Swapping side chains on a nanobody against a surface-adhesin protein E-like domain

The target is a surface-adhesin protein E-like domain-containing protein from unclassified Betaproteobacteria.

Target sequence: MKKNKLKNFLFIGTLIFSPPTYAEFVWVHFSHNKVATFFYDPSTLKENKHFKDILILANYTKPNRSGEHSVIVKQKFDCKRARYKIMRLESHALKNGKGPVITEYPGQKQWRPVVSSTPDSDLLKIICLK

Starting nanobody, numbered sequentially along the chain: EVQLVESGGGLVQAGGSLRLSCAASGSSFGFRQVGWYRQAPGKQRVVVASIADAEDIEYSNSVKGRFTISRDNAKNTVYLQMNSLKPEDTAVYYCWLLDDNYVPYWGQGTQVTVSS

This is the structural model for those sequences.
Amino acid sequence: MKKNKLKNFLFIGTLIFSPPTYAEFVWVHFSHNKVATFFYDPSTLKENKHFKDILILANYTKPNRSGEHSVIVKQKFDCKRARYKIMRLESHALKNGKGPVITEYPGQKQWRPVVSSTPDSDLLKIICLK
Amino acid sequence: EVQLVESGGGLVQAGGSLRLSCAASGSSFGFRQVGWYRQAPGKQRVVVASIADAEDIEYSNSVKGRFTISRDNAKNTVYLQMNSLKPEDTAVYYCWLLDDNYVPYWGQGTQVTVSS
Repeated sequence: MKKNKLKNFLFIGTLIFSPPTYAEFVWVHFSHNKVATFFYDPSTLKENKHFKDILILANYTKPNRSGEHSVIVKQKFDCKRARYKIMRLESHALKNGKGPVITEYPGQKQWRPVVSSTPDSDLLKIICLK
Repeated sequence: EVQLVESGGGLVQAGGSLRLSCAASGSSFGFRQVGWYRQAPGKQRVVVASIADAEDIEYSNSVKGRFTISRDNAKNTVYLQMNSLKPEDTAVYYCWLLDDNYVPYWGQGTQVTVSS
């Protein structure tokens, strides 16, 4: 009686597919000035102790000279020291992160202080909870 | 509104050097990043070098060891020293600034042409 061992064939499916749409963002307003209106998506919040990762949208009041009308920023906050890093930025030709990507910025290596009276300071107060 | 004015472009033989300058004006707020992008004919604009401070400097792989970015905060000016230039460095070079509102600003560009 031969002992047959069938190896379990694990399907490692190629998961690289481009669905027709990525997950829709839920933009919640948190700040504005004469230049832009700022939103974040609470569903993208990732927490690790006092660190918070979040997606930010800035919609410009008018396109800049290169045709950029909005940006989506992945940003990390250090709630304990009131610091931030841009982890990634993409600019877009239309508001709400729509249209072609024009600029990609892969982010910062170093922490930067959150400066008062900026959109960063407004968001820090919201996501870092006093 | 922030305005960026580039200077220092021109025609140079392969192996030569150029120094680009970018003077920023029109804003009293800080900025998150400054740097240089370039655009060769028929290609997308790509990052060359960026600087936030003396310890947060990045270069594209194609220019590492040949290009040096620096800034003079007193003059509100960013420099790109380009050494050992190659024909593939031929492009329009743009100064780029990301302000505290996440708004990217671009200069008008300066042509760099490297002849073989």

All structures here are computed, so read every effect on binding as a prediction rather than a measurement.

1. The first candidate swaps E55H and D56E in CDR2, and their predicted effect is to leave binding as it is. Position 55 only grazes target Gln110 with either side chain. The longer Glu56 keeps the aspartate's contact with Gln110 and adds a salt bridge to target Arg112, perhaps too exposed to water to be worth much. The starting design remains the baseline.

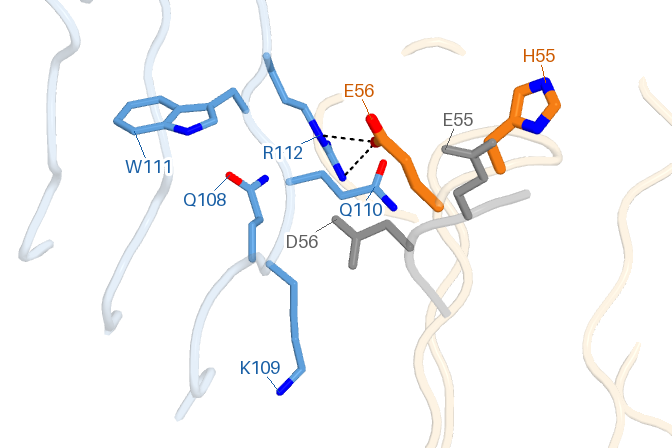
E55H and D56E beside target Gln110 and Arg112, with old side chains gray, new ones orange and target residues blue. Only one of the repeated predictions is pictured each time, with dashes for its possible hydrogen bonds; the discussion ignores those that don't recur across predictions.

2. Judged against the baseline, D56Y confers no change in predicted binding. The ring extends this position's contact from target Gln110 to Arg112, and binder Ile57 and Glu58 gain hydrogen bonds to Gln110. Glu58, however, loses its salt bridge to target Lys109, so gains and losses may cancel.

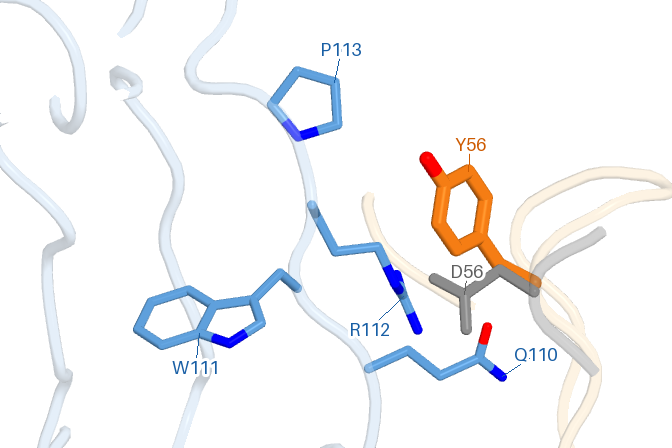
D56Y near target Gln110 and Arg112, with the old binder laid onto the new pose.

3. Modeled binding after L98Y, in CDR3, remains comparable. Leucine rests against target Leu89, while the larger tyrosine also reaches Ile86 and Tyr105. That extra nonpolar contact may be offset in CDR1, where binder Arg32 loses its bonds to target Tyr84 and Asp120, and Gln33 its hydrogen bond to Tyr105.

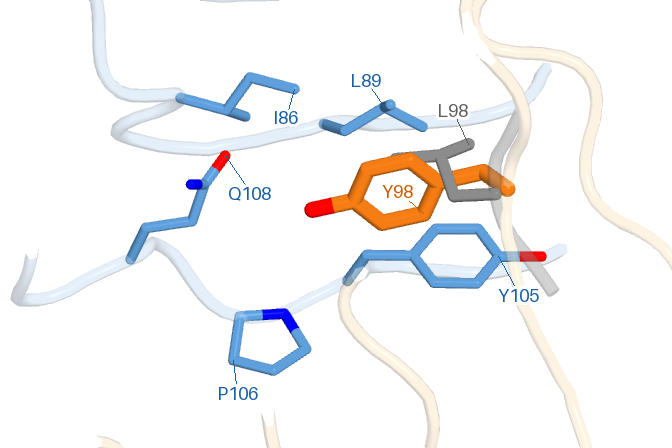
L98Y among target Ile86, Leu89 and Tyr105.

4. The binder bearing D56Q and E58Q is predicted to underperform the baseline. Gln56 still lies against target Gln110, but Gln58 trades the salt bridge with target Lys109 for a hydrogen bond to the Gly107 backbone. Candidate 2 lost that bridge harmlessly, so the likelier problem is removing both negative charges beside a positively charged loop.

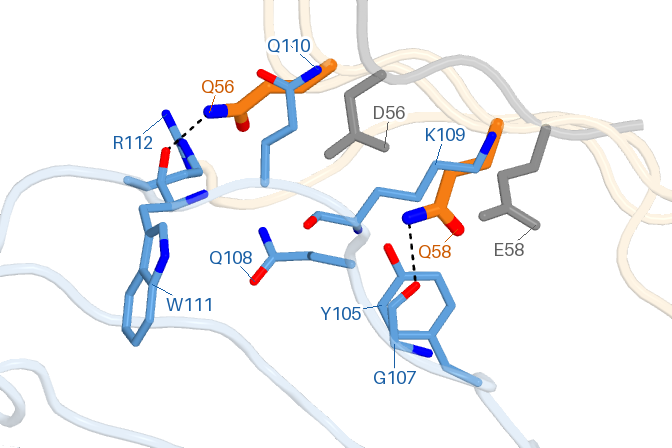
D56Q and E58Q along target Gly107, Lys109, Gln110 and Arg112.

5. With N101L in CDR3, predicted affinity is lower than the baseline's. Asparagine hydrogen-bonds to target Asn33 and nestles against Val35 and Phe38. Leucine cannot make that bond and only brushes Asn33, Phe38 and Pro119, which suggests that this spot suits a compact polar side chain.

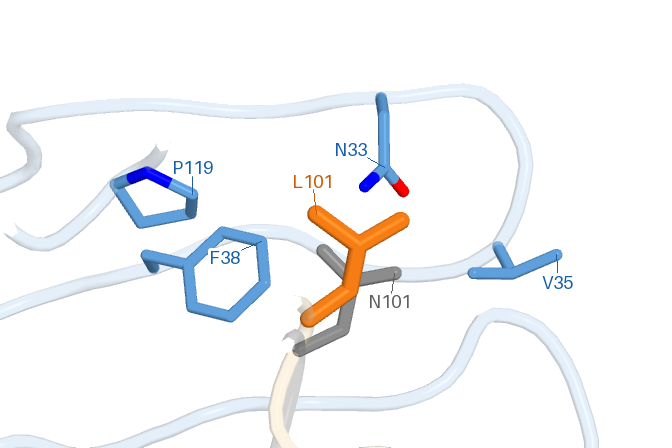
N101L near target Asn33, Val35, Phe38 and Pro119.

6. Placed together in the baseline, L98F and Y102V appear strongly unfavorable to predicted binding. Tyr102 fills a pocket of target Phe38, Ile56, Val73, Gln75 and Ile86, and hydrogen-bonds to Gln75, Asp120 and, through its backbone, Tyr60. Valine keeps only Val73 and Ile86, and the binder shifts on the target. Phe98 touches the same residues as the tolerated Tyr98, so the underfilled pocket is the likelier cause, though neither swap is tested alone.

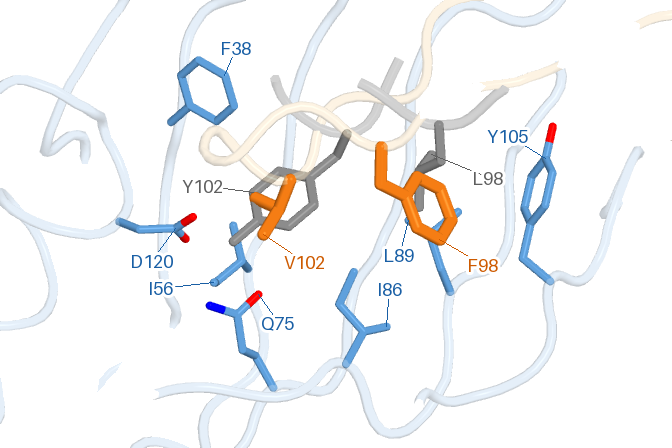
L98F and Y102V with target Phe38, Ile56, Gln75, Ile86, Leu89 and Tyr105.

7. Pairing R32N in CDR1 with A52L in CDR2 leaves computed binding about where it was. Asn32 hydrogen-bonds to target Arg112 but gives up the arginine's links to Tyr84, Gln108 and Asp120. Leu52 leans on target Gln108 and Arg112, where alanine hardly reached. Either the leucine compensates, or Arg32 matters less than its contacts suggest.

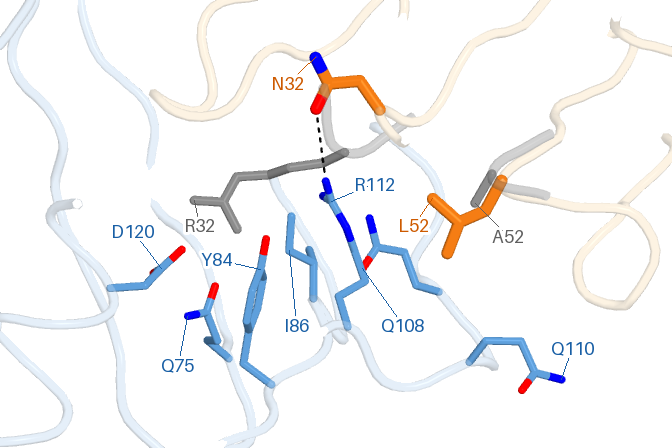
R32N and A52L near target Tyr84, Gln108, Arg112 and Asp120.

8. Relative to the baseline, P104R in CDR3 confers diminished binding in the model. Proline sits against target Tyr60 and Glu68, with a backbone hydrogen bond to Asn64. Arginine replaces all this with a bond to the backbone of target Glu104, and binder Tyr102 loses touch with target Ile86. A long, charged side chain seems to fit poorly here.

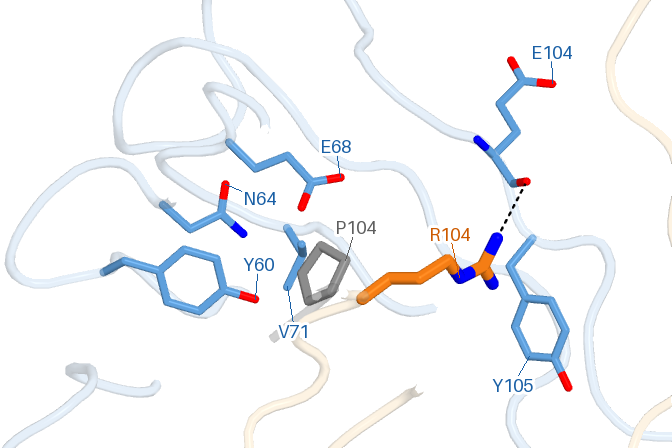
P104R among target Tyr60, Asn64, Glu68 and Glu104.

9. Predicted binding after Y102S deteriorates. Serine still hydrogen-bonds to target Gln75, but the ring's contacts with Phe38, Ile56, Val73 and Ile86 vanish, as do the bonds to Tyr60 and Asp120. This swap isolates position 102, and it suggests that a hydroxyl cannot stand in for a ring that fills the pocket.

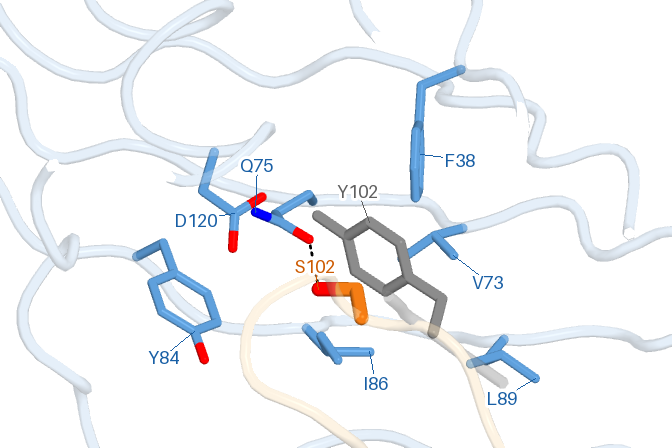
Y102S among target Phe38, Val73, Gln75, Ile86 and Asp120.

10. The binder carrying E58D and Y102F is expected to outperform the baseline. Phe102 keeps the hydrophobic contacts and the backbone bond to target Tyr60, while dropping the hydroxyl's bonds to Gln75 and Asp120. Asp58 still touches target Lys109, though without a salt bridge, and binder Asp53 gains one to target Arg112. The hydroxyl looks dispensable, but the credit cannot be divided between the swaps. Both enter the new baseline.

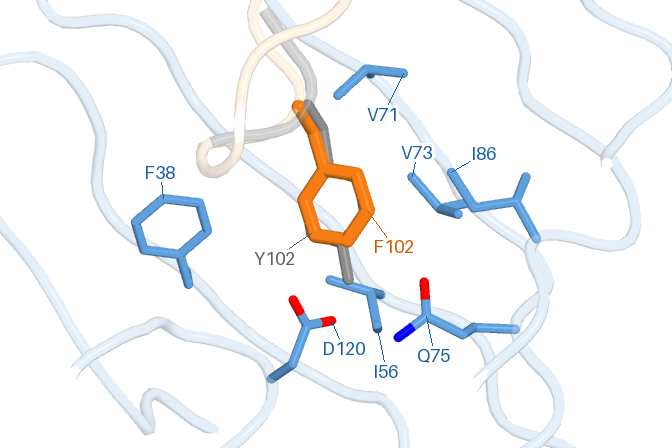
Y102F among target Phe38, Ile56, Val73, Gln75 and Ile86.

11. With A52L alone, modeled affinity seems the same as the baseline's. Leucine again reaches target Gln108 and Arg112 more fully than alanine, and binder Ile57 gains a backbone bond to target Lys109. Meanwhile, binder Arg32 lets go of target Tyr84 and Asp120, so the changes may balance. The swap is not kept.

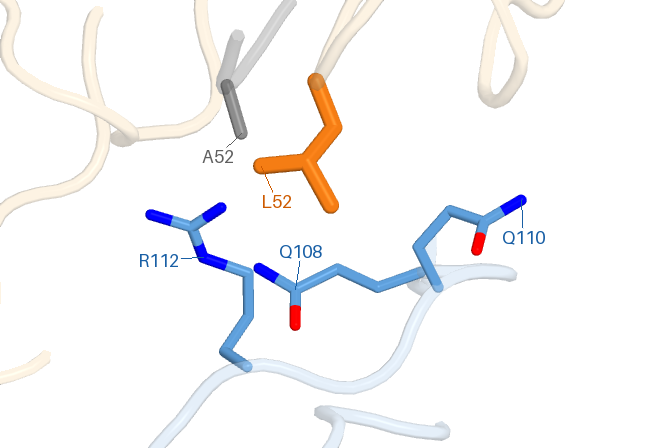
A52L beside target Gln108, Gln110 and Arg112.

12. D53S, placed in CDR2 of the baseline, is predicted to be unfavorable to binding. Aspartate forms a salt bridge with target Arg112, whereas serine finds no stable partner. Binder Arg32 and Gln33 also lose bonds, although similar losses were harmless in candidate 3. The cost probably comes from leaving Arg112 with nothing in place of the bridge.

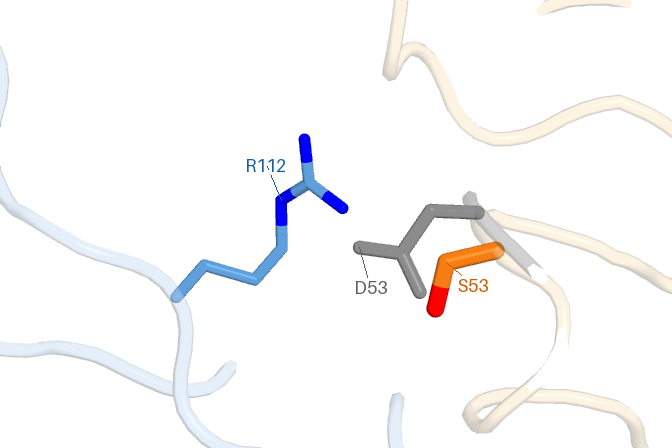
D53S near target Arg112.

13. What N101I and F102S do together to predicted binding is weaken it sharply. The model cannot place this binder reliably, so there are no new contacts to read. The swaps remove both the amide that bonds to target Asn33 and the ring in the hydrophobic pocket, echoing candidates 5 and 9.

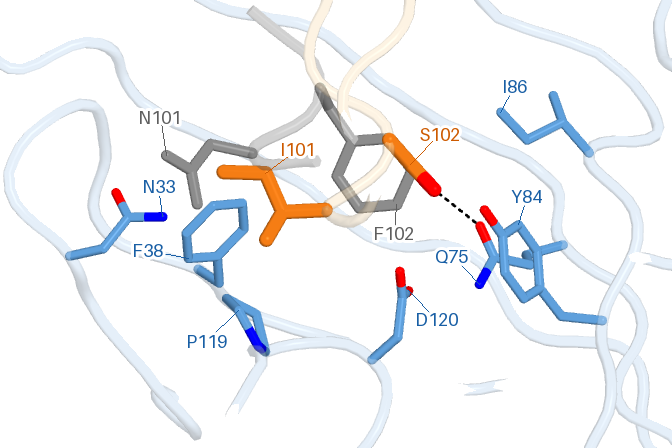
N101I and F102S with target Asn33, Phe38, Gln75 and Ile86.

14. Compared with the baseline, D100E in CDR3 confers no change in computed binding. Aspartate just skims target Pro119, and glutamate skims Thr118 as well. The charge is preserved and the extra length finds no firm partner, which may explain the indifference.

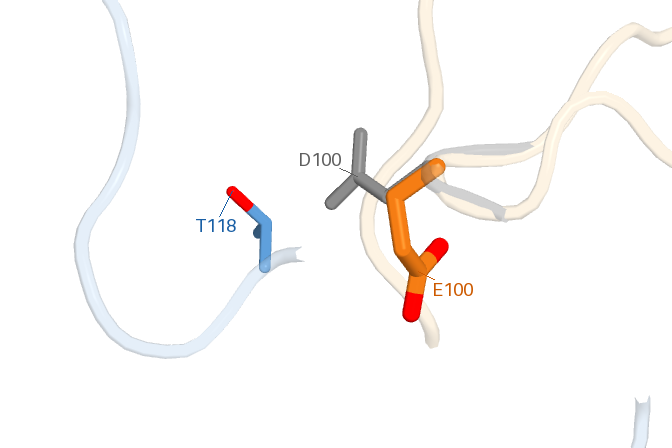
D100E near target Thr118.

15. After P104V, predicted binding improves. Valine keeps the backbone bond to target Asn64, adds one to Tyr60, and moves its side-chain contact from Tyr60 to Tyr105. Unlike proline, it has a backbone NH to donate. Arginine has one too yet fared worse, so valine's compact, nonpolar shape probably matters as well. Binder Gln33 also moves from target Tyr105 to the Pro106 and Gly107 backbone. P104V joins the baseline.

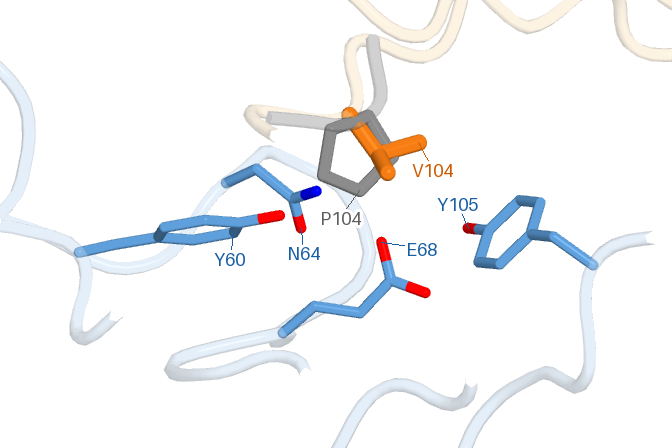
P104V among target Tyr60, Asn64 and Tyr105.

16. The binder bearing both A52L and D53S outperforms the baseline in the prediction. Leu52 lies against target Gln108 and Arg112, and Ser53 exchanges the Arg112 salt bridge for a hydrogen bond to Gln110. Binder Gln33 gains a bond to target Gln108, while Arg32 loses its salt bridge to Asp120. Separately, these swaps were neutral and harmful. Leucine may now cover Arg112 while serine serves Gln110, although the baseline has also gained Val104 since those tests. Both are carried forward.

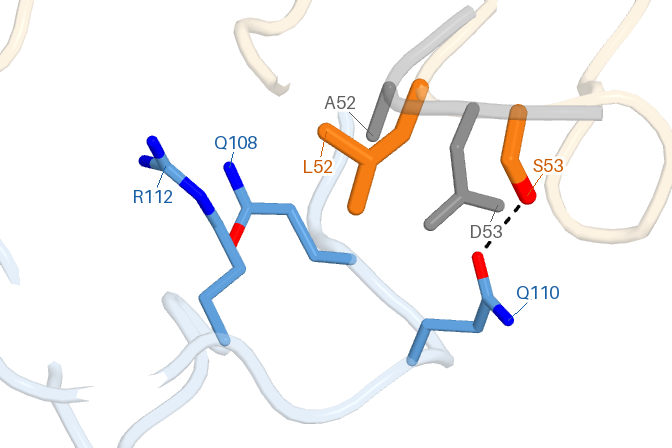
A52L and D53S beside target Gln108, Gln110 and Arg112.

17. With F31D in CDR1 and E55R in CDR2, predicted affinity appears to match the baseline's. Asp31 forms a salt bridge with target Arg112 in place of phenylalanine's backbone bond, and position 55 stays at the fringe near target Gln110. As in candidate 1, a new bridge to Arg112 brings no evident gain.

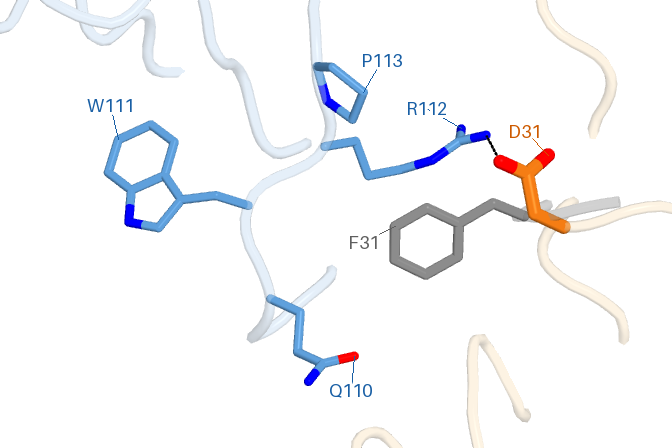
F31D near target Gln110, Trp111 and Arg112.

18. Added to the baseline, F31D and R32K seem inconsequential for modeled binding. Asp31 now makes both the backbone bond and the salt bridge to target Arg112. Lys32, like the arginine it replaces, only grazes that residue, so position 32 apparently contributes little by this stage. The baseline stands.

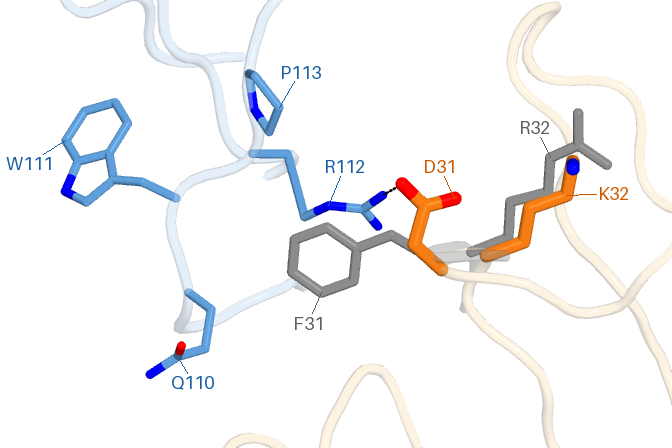
F31D and R32K near target Gln110, Trp111 and Arg112.

The best design is candidate 16, which carries A52L, D53S, E58D, Y102F and P104V and is predicted to bind far better than the starting nanobody.

Final sequence: EVQLVESGGGLVQAGGSLRLSCAASGSSFGFRQVGWYRQAPGKQRVVVASILSAEDIDYSNSVKGRFTISRDNAKNTVYLQMNSLKPEDTAVYYCWLLDDNFVVYWGQGTQVTVSS

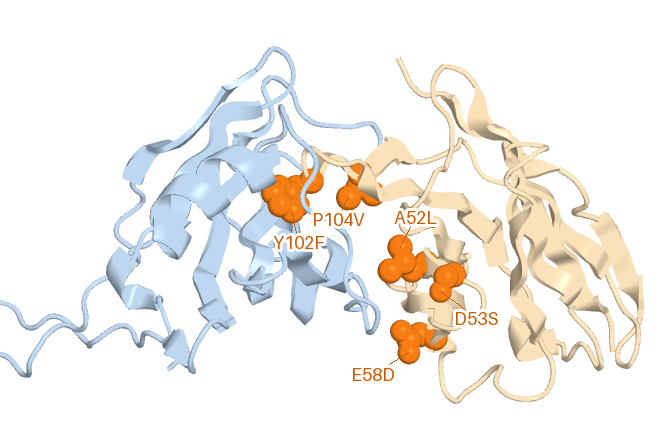
The whole final complex, with the target pale blue, the binder pale orange and side chains that differ from the start as orange spheres.

The predictions favor a binder anchored by CDR3. Position 102 does best with an aromatic ring, with no need for a hydroxyl, in the pocket of target Phe38, Ile56, Val73 and Ile86. Position 101 suits asparagine, bonded to target Asn33. Position 104 suits a compact nonpolar residue whose backbone can bond to target Tyr60 and Asn64. Binder Tyr37, Arg45, Trp96 and Trp106 add contacts around this core but were never varied.

Along the target stretch from Gln108 to Arg112, the models favor Leu52 and Ser53 as a pair, with acidic residues at 56 and 58. Binder positions 31, 32, 55, 98 and 100 look tolerant, and extra salt bridges to Arg112 offer little. The predictions argue against a small residue at 102, an aliphatic one at 101, arginine at 104, neutralizing 56 and 58 together, and removing Asp53 on its own.